# Tuning a nanobody against an ABM domain-containing protein

The target was an ABM domain-containing protein: MAVKAYLQVTMVIPEKNRAAAAKVYTDYREPFLKTIPGAETKDLLIRDEDVQVLHGFDSVEHAKAYLDSEMFTQHVFPGLKPTWTADPEVRIYSVN

The starting nanobody was: DVQLVESGGGLVQPGGSLRLSCAASGFAISDASTSWFRQAPGKEREFIGAIRWISGSTYYADSEKGRFTISRDNSKNTLYLQMNSLRPEDTAVYYCAAIVFESFPRDYLKEYWGQGTLVTVSS

Predicted structure:
């Protein structure tokens, strides 16, 4: 399936917390790709200022549904919360 | 602004039933992932279940045995937890929580919690 939407979850994560955040990403990458409806890609993007998990989906609707999923709300979000210093920025884009 | 207020807790006999309410203000519950948790004395907070904001479907913790049902009434902006066949081990403070997408001034997710309502199941 081609990627038709991107979900960007951007977090300000201090260097001391980067390893913990990366572990959450690593632990849930395969489960995300195997079980989340419409999931196509998942990448961890890093720069000095922030960290982003970039999710590719087959539709905007599936990207929105992931934010509402048990995986995100009960595992990923709570696992990442101790690592960030500000509420995460969340954006969904459709691919033209 | 955003508030979640639980109510309906109290003392109930084993085998009894109780319905908890969570009144939301400052956001529409149809636009948030909303959920129930509980915390027994000396224990970690435990997830019970949630309602998905997009589909309106419910899901529950694997340990939940089908005695509890989550519902919502969008016109009253209220989340409910129906608890049946209550047991002494269900004694806990029950909390509702929401993860709300807030688009102003920025697009971000924010988590809100109610203050909790105590349920006591006497043995």
């Amino acid at each position: 399936m081609a990627v038709k939407a991107y979900l960007q979850v951007t977090m300000v994560i201090p260097e001391k917390n980067r390893a913990a955040a990366a572990k959450v990403y690593t632990d849930y990458r395969e489960p995300f790709l195997k079980t989340i409806p419409g999931a196509e890609t998942k990448d961890l993007l890093i720069r000095d200022e922030d960290v982003q998990v970039l999710h590719g989906f087959d539709s905007v609707e599936h990207a929105k549904a992931y934010l509402d999923s048990e995986m995100f709300t009960q595992h990923v979000f709570p696992g990442l919360k101790p690592t960030w210093t500000a509420d995460p920025e969340v954006r969904i884009y459709s691919v033209n | 602004d955003v508030q979640l207020v639980e109510s309906g807790g109290g003392l109930v006999q084993p085998g009894g039933s109780l319905r908890l309410s969570c009144a939301a203000s400052g956001f529409a519950i149809s636009d948030a992932s909303t959920s129930w948790f509980r915390q027994a004395p000396g224990k970690e907070r435990e997830f019970i279940g949630a309602i998905r904001w997009i589909s309106g479907s419910t899901y529950y913790a694997d340990s939940e045995k089908g005695r509890f049902t989550i519902s919502r009434d969008n016109s009253k902006n209220t989340l409910y937890l129906q608890m049946n066949s209550l047991r002494p081990e269900d004694t806990a403070v029950y909390y509702c929580a929401a993860i709300v997408f807030e688009s102003f001034p920025r697009d971000y997710l924010k988590e809100y919690w109610g203050q909790g309502t105590l349920v006591t199941v006497s043995s």

All structures and effects on binding described here were computed predictions, not measurements.

## CDR2 and CDR3 beside the target's acidic residues

The R52F variant (numbered sequentially along the nanobody) was predicted to bind far worse than the starting design, our first reference. In CDR2, R52 had rested against target D68. With phenylalanine there, the binder could not be placed reliably, so no new contacts could be read.

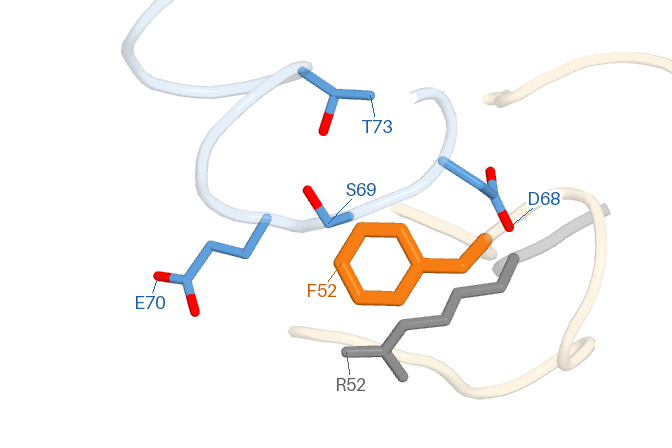
R52F near target D68, S69, E70 and T73, with the old side chain in gray, the new one in orange and target residues in blue. These views use one predicted model apiece and draw its polar contacts as dashes; the discussion ignores those that don't recur across predictions.

For Y108R, predicted affinity was higher than the reference's. The CDR3 tyrosine had leaned on target D87. Arginine kept that contact, added a hydrogen bond to the D87 backbone and reached target E89. A positive side chain probably suited this acidic pair, and the mutant became the reference.

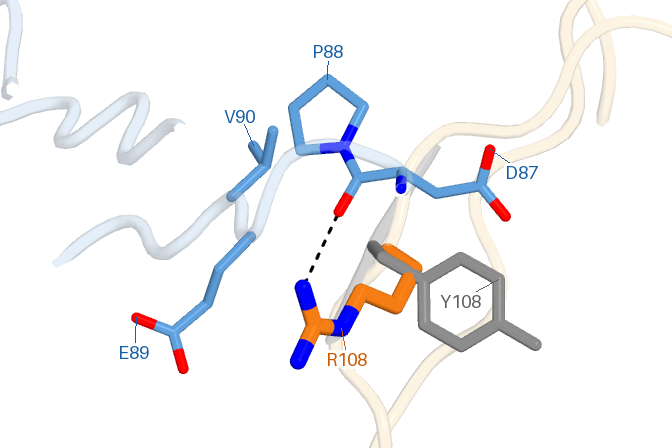
Y108R beside target D87, P88, E89 and V90.

Binding was next modelled for W53R, which helped. Tryptophan in CDR2 had touched and hydrogen-bonded to target D68, whereas arginine lay against it and formed a salt bridge. That charge pairing apparently outweighed the loss of another, between binder K110 and target D87. The reference now carried W53R/Y108R.

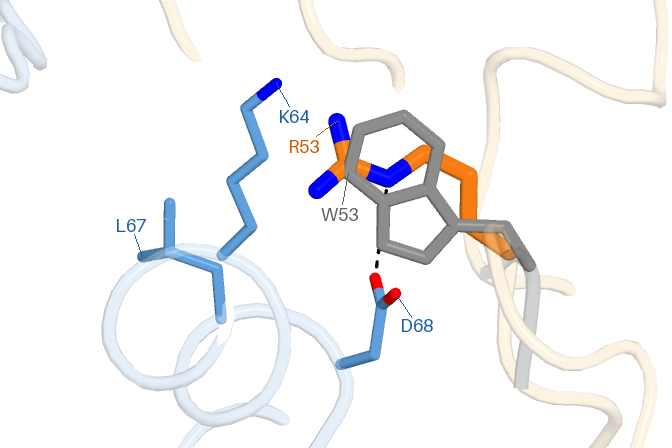
W53R with target K64, L67 and D68.

## CDR2 along the target's helices

Carrying Y59N, the binder was expected to attach far less firmly. The CDR2 tyrosine had lain against target E70 and Q74 and hydrogen-bonded to T73 and Q74. Asparagine only grazed E70 and Q74, probably being too short to span this surface. Binder R53 also lost its salt bridge to target D68.

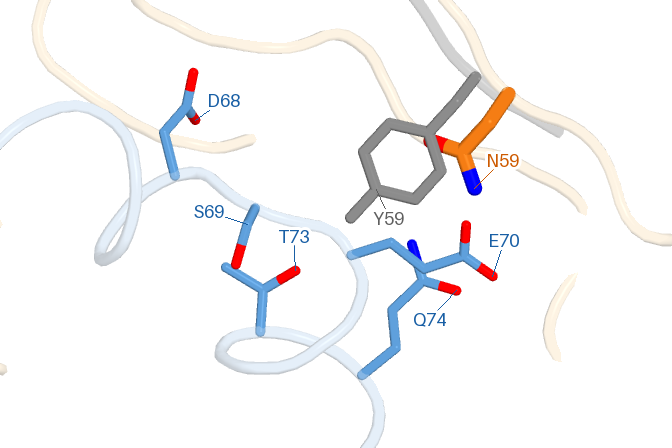
Y59N facing target E70, T73 and Q74.

R52K made little difference to predicted binding, and the reference kept its arginine. Lysine sat against target D68 much as arginine had, suggesting that either long, positive side chain could serve here.

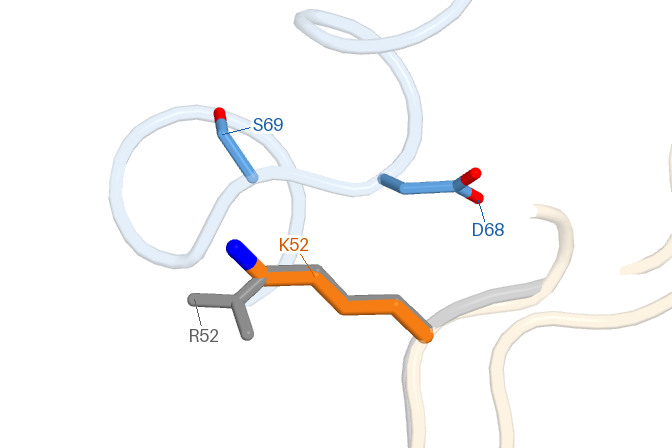
R52K next to target D68 and S69.

The R53Q mutant bound the target worse in the prediction. Glutamine hydrogen-bonded to target D68 through its backbone, but a neutral residue could not replace the salt bridge. Binder K110 regained its bridge to target D87, evidently without making up the loss.

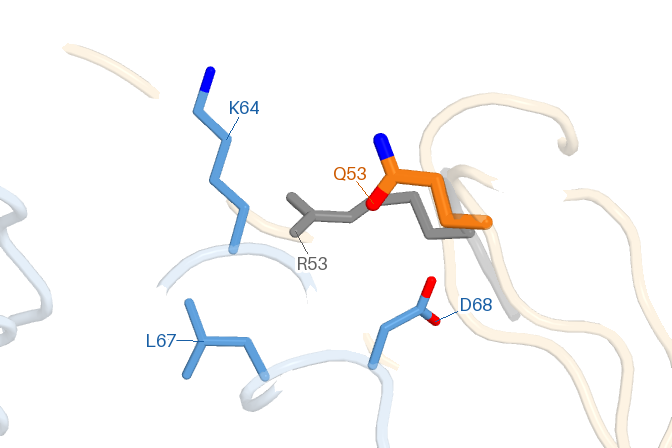
R53Q near target K64, L67 and D68.

With R53P, computed affinity was far lower. Proline still touched target D68, but the salt bridge was gone, and neighboring binder I54 lost both its contact with target K64 and its backbone hydrogen bond to D68. Proline's rigid ring may have distorted the loop.

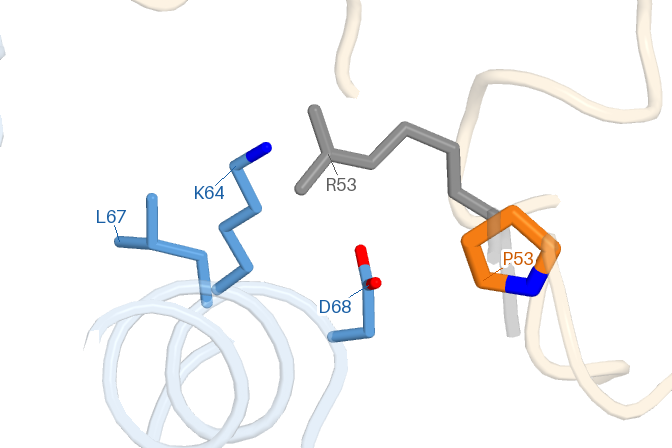
R53P alongside target K64, L67 and D68.

Evaluating R52S showed a large predicted cost to binding. Where arginine had pressed against target D68, serine hardly reached it. Set beside the tolerated lysine, this pointed to a need for length, positive charge or both.

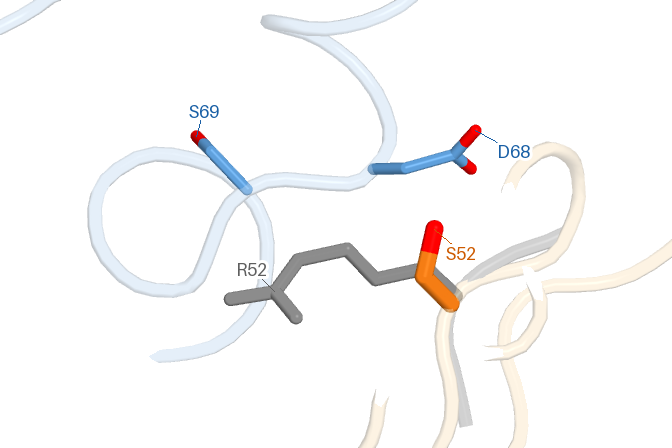
R52S with target D68 and S69.

## CDR3 at the hydrophobic patch

With L109F in CDR3, the binder was predicted to hold on far less firmly. Leucine had nestled among target F72, F77 and V90 while its backbone hydrogen-bonded to that of P88. The mutant gave no trustworthy binding arrangement, so it is only an inference that the larger ring did not fit.

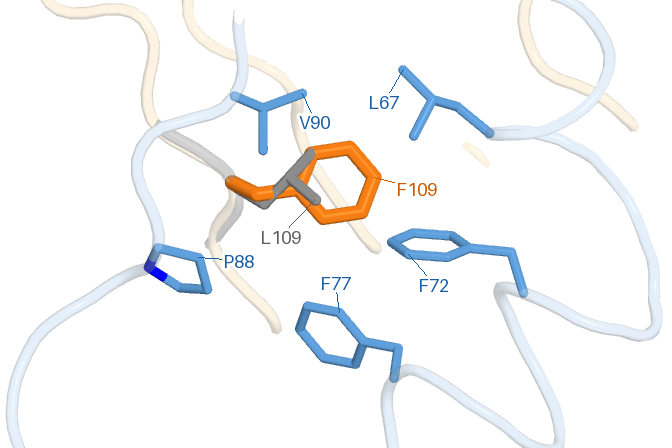
L109F among target L67, F72, F77, P88 and V90.

## CDR1 and CDR2 around target D68 and T73

Y59R made modelled binding far weaker. Arginine preserved tyrosine's contact with target E70 and its hydrogen bond to T73, but no longer engaged Q74. Even beside an acidic residue, positive charge seemed a poor substitute for the flat ring and its hydroxyl.

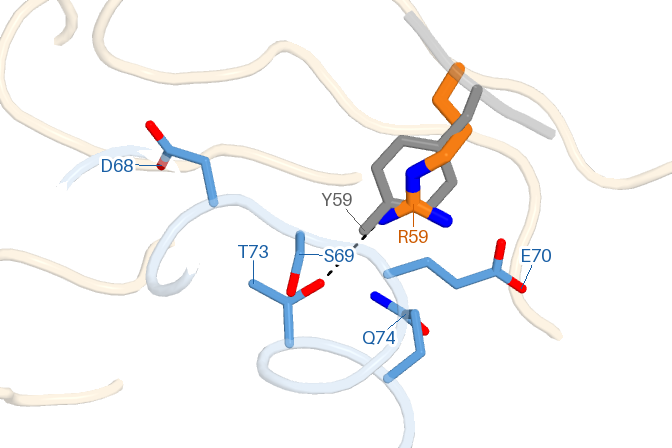
Y59R beside target E70, T73 and Q74.

The S35R/R52Q variant was predicted to bind worse. In CDR1, S35 had only brushed target Q74, while arginine hydrogen-bonded to Q74 and the T73 backbone. Binder Q52 stayed against target D68 and added a hydrogen bond to its backbone. Losing the charge at 52 may have outweighed these gains, but neither change was tested alone.

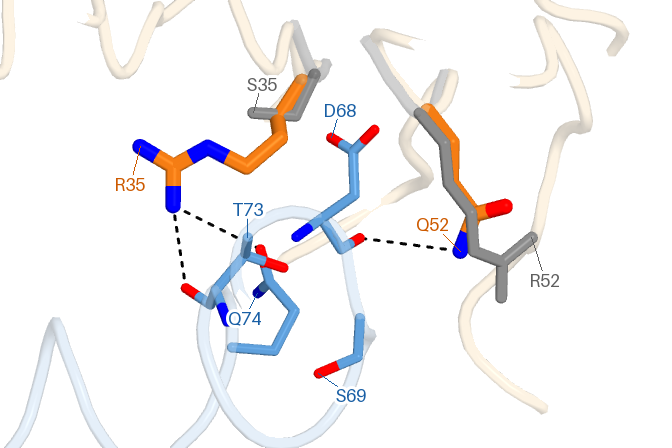
S35R/R52Q with target D68, S69, T73 and Q74.

For R52N, predicted affinity fell far below the reference's. Asparagine hydrogen-bonded to the backbone of target D68 but lacked arginine's close packing, and binder I54 lost its backbone hydrogen bond to D68. Again, a short, neutral residue appeared inadequate here.

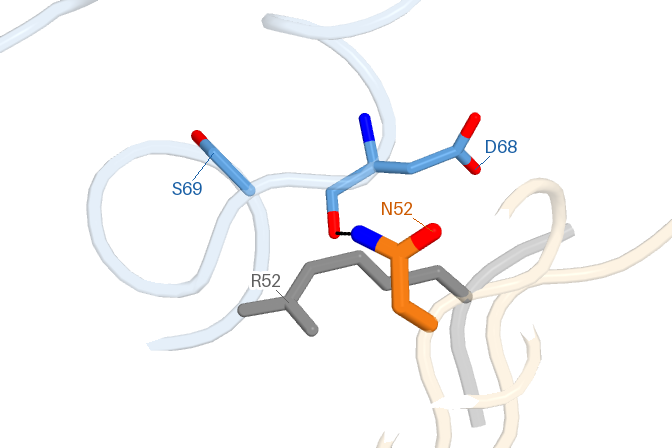
R52N near target D68 and S69.

Binding was also computed for S35K/R53S, which hurt it. Unlike the original serine, K35 hydrogen-bonded to target Q74 and the T73 backbone. Binder S53 hydrogen-bonded to target D68 but gave up the salt bridge. That loss was a plausible cause, given R53Q, although the two changes could not be separated.

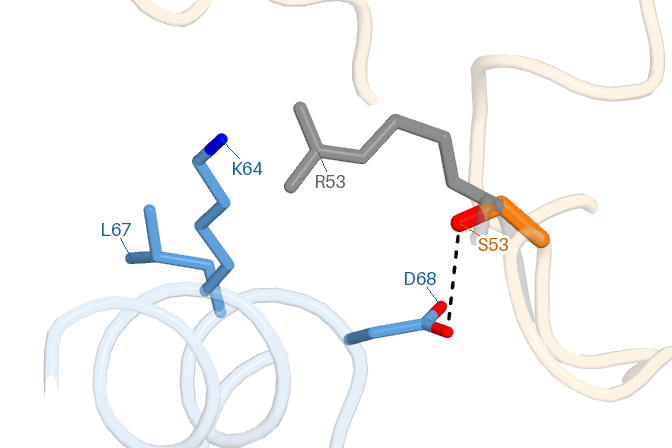
R53S beside target K64, L67 and D68.

Carrying S33V/T34M in CDR1, the binder was expected to attach more firmly. S33 had scarcely met target D68 and T73, whereas the bulkier valine settled against both. Position 34 made no lasting target contact as either residue. Nearby, binder R53 gained a backbone hydrogen bond to D68, and binder Y59 traded its packing against target Q74 for contact with S69 and a hydrogen bond to the D68 backbone. Valine may have filled a gap, and methionine may have adjusted the loop from within, so the credit belonged to the pair. Both changes joined the reference.

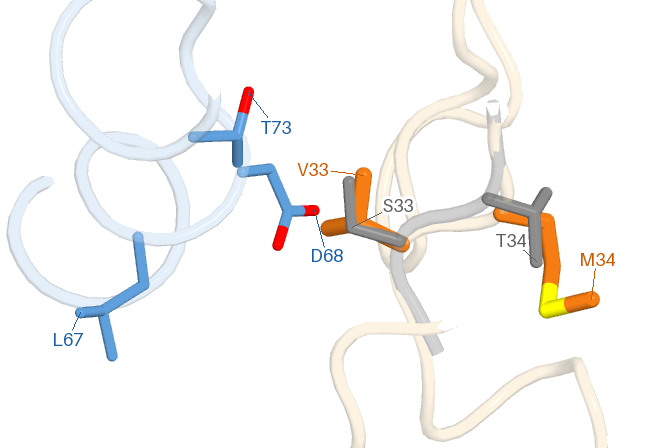
S33V/T34M with target L67, D68 and T73.

## Across the CDR3 and CDR2 contacts

F101W made predicted binding weaker. In the reference, this CDR3 phenylalanine lay against target L67 and F72. Tryptophan kept L67 and reached V90 and I92, but left F72. The smaller ring perhaps fitted this hydrophobic surface more snugly.

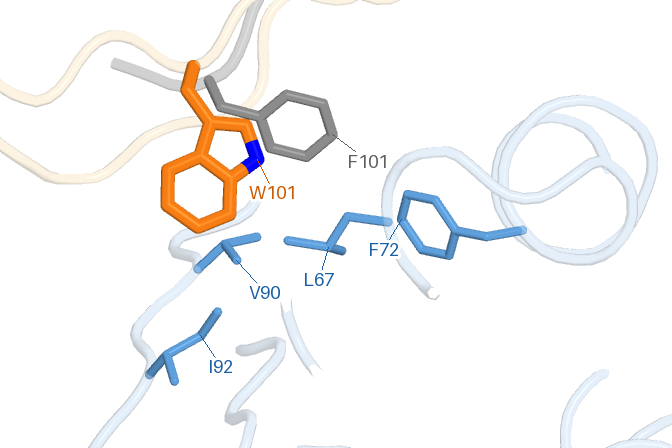
F101W among target L67, F72, V90 and I92.

The R53H variant was modelled as binding far worse. Histidine still touched and hydrogen-bonded to target D68, but lacked arginine's salt bridge and its hydrogen bond to the backbone of target K64. Shorter and mostly uncharged at neutral pH, it probably could do neither job.

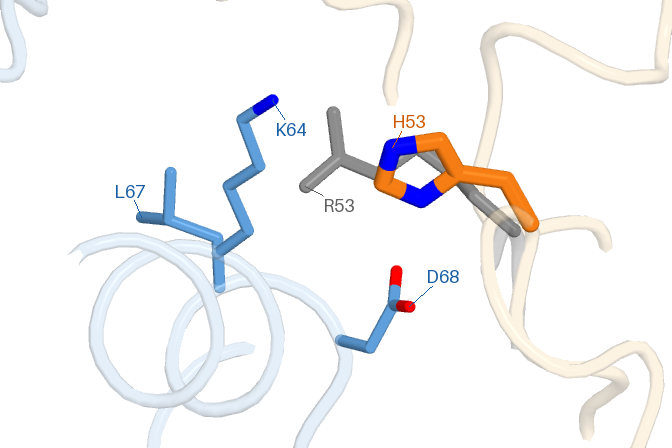
R53H next to target K64, L67 and D68.

For Y59D/F101L, computed affinity was far lower than the reference's. Aspartate gave up tyrosine's contacts with target D68, S69 and T73 and put a negative charge close to E70. Leucine lost phenylalanine's hold on target L67 and F72 and only skimmed V90. Binder D107 also lost its salt bridge to target R91. Either change could have contributed.

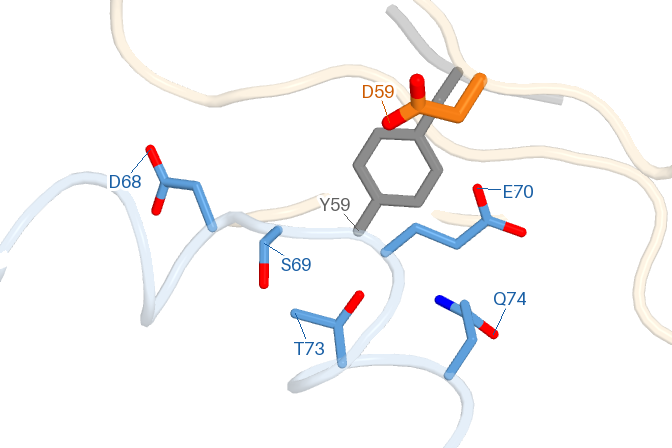
Y59D facing target D68, S69, E70, T73 and Q74.

## The interface as a whole

The best design in the series carried S33V/T34M/W53R/Y108R and was predicted to bind far better than the start, with a confidently modelled interface.

Its sequence was: DVQLVESGGGLVQPGGSLRLSCAASGFAISDAVMSWFRQAPGKEREFIGAIRRISGSTYYADSEKGRFTISRDNSKNTLYLQMNSLRPEDTAVYYCAAIVFESFPRDRLKEYWGQGTLVTVSS

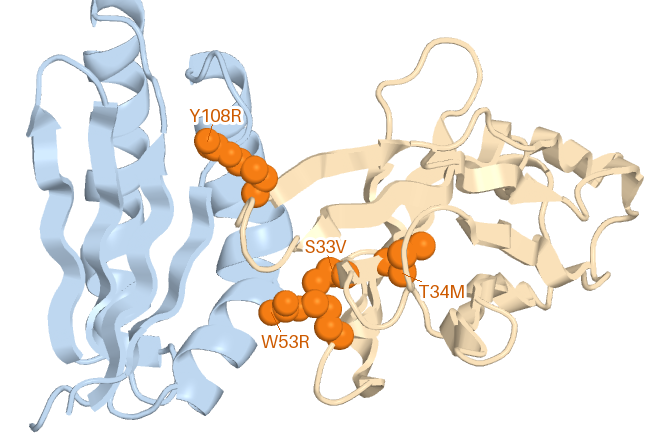
The whole final complex, with the target in pale blue, the binder in pale orange and side chains that differ from the start as orange spheres.

Around target D68, the predictions favored long, positive side chains: arginine or lysine at binder position 52 and arginine at 53, supported by a backbone hydrogen bond from I54. They also favored tyrosine at binder position 59, lying along target S69, E70 and T73, and the V33/M34 pair in CDR1.

In CDR3, they favored phenylalanine at 101 and leucine at 109 against the hydrophobic patch formed by target L67, F72, F77 and V90, with arginine at 108 beside target D87 and E89. Binder D107 and E111 added salt bridges to target R91 and K81, though neither position was varied.

The changes to avoid, by these predictions, were removing the positive charge at binder position 52 or 53, replacing Y59, and enlarging F101 or L109. New hydrogen bonds from position 35 were not enough to rescue either mutant that had lost a positive charge beside target D68.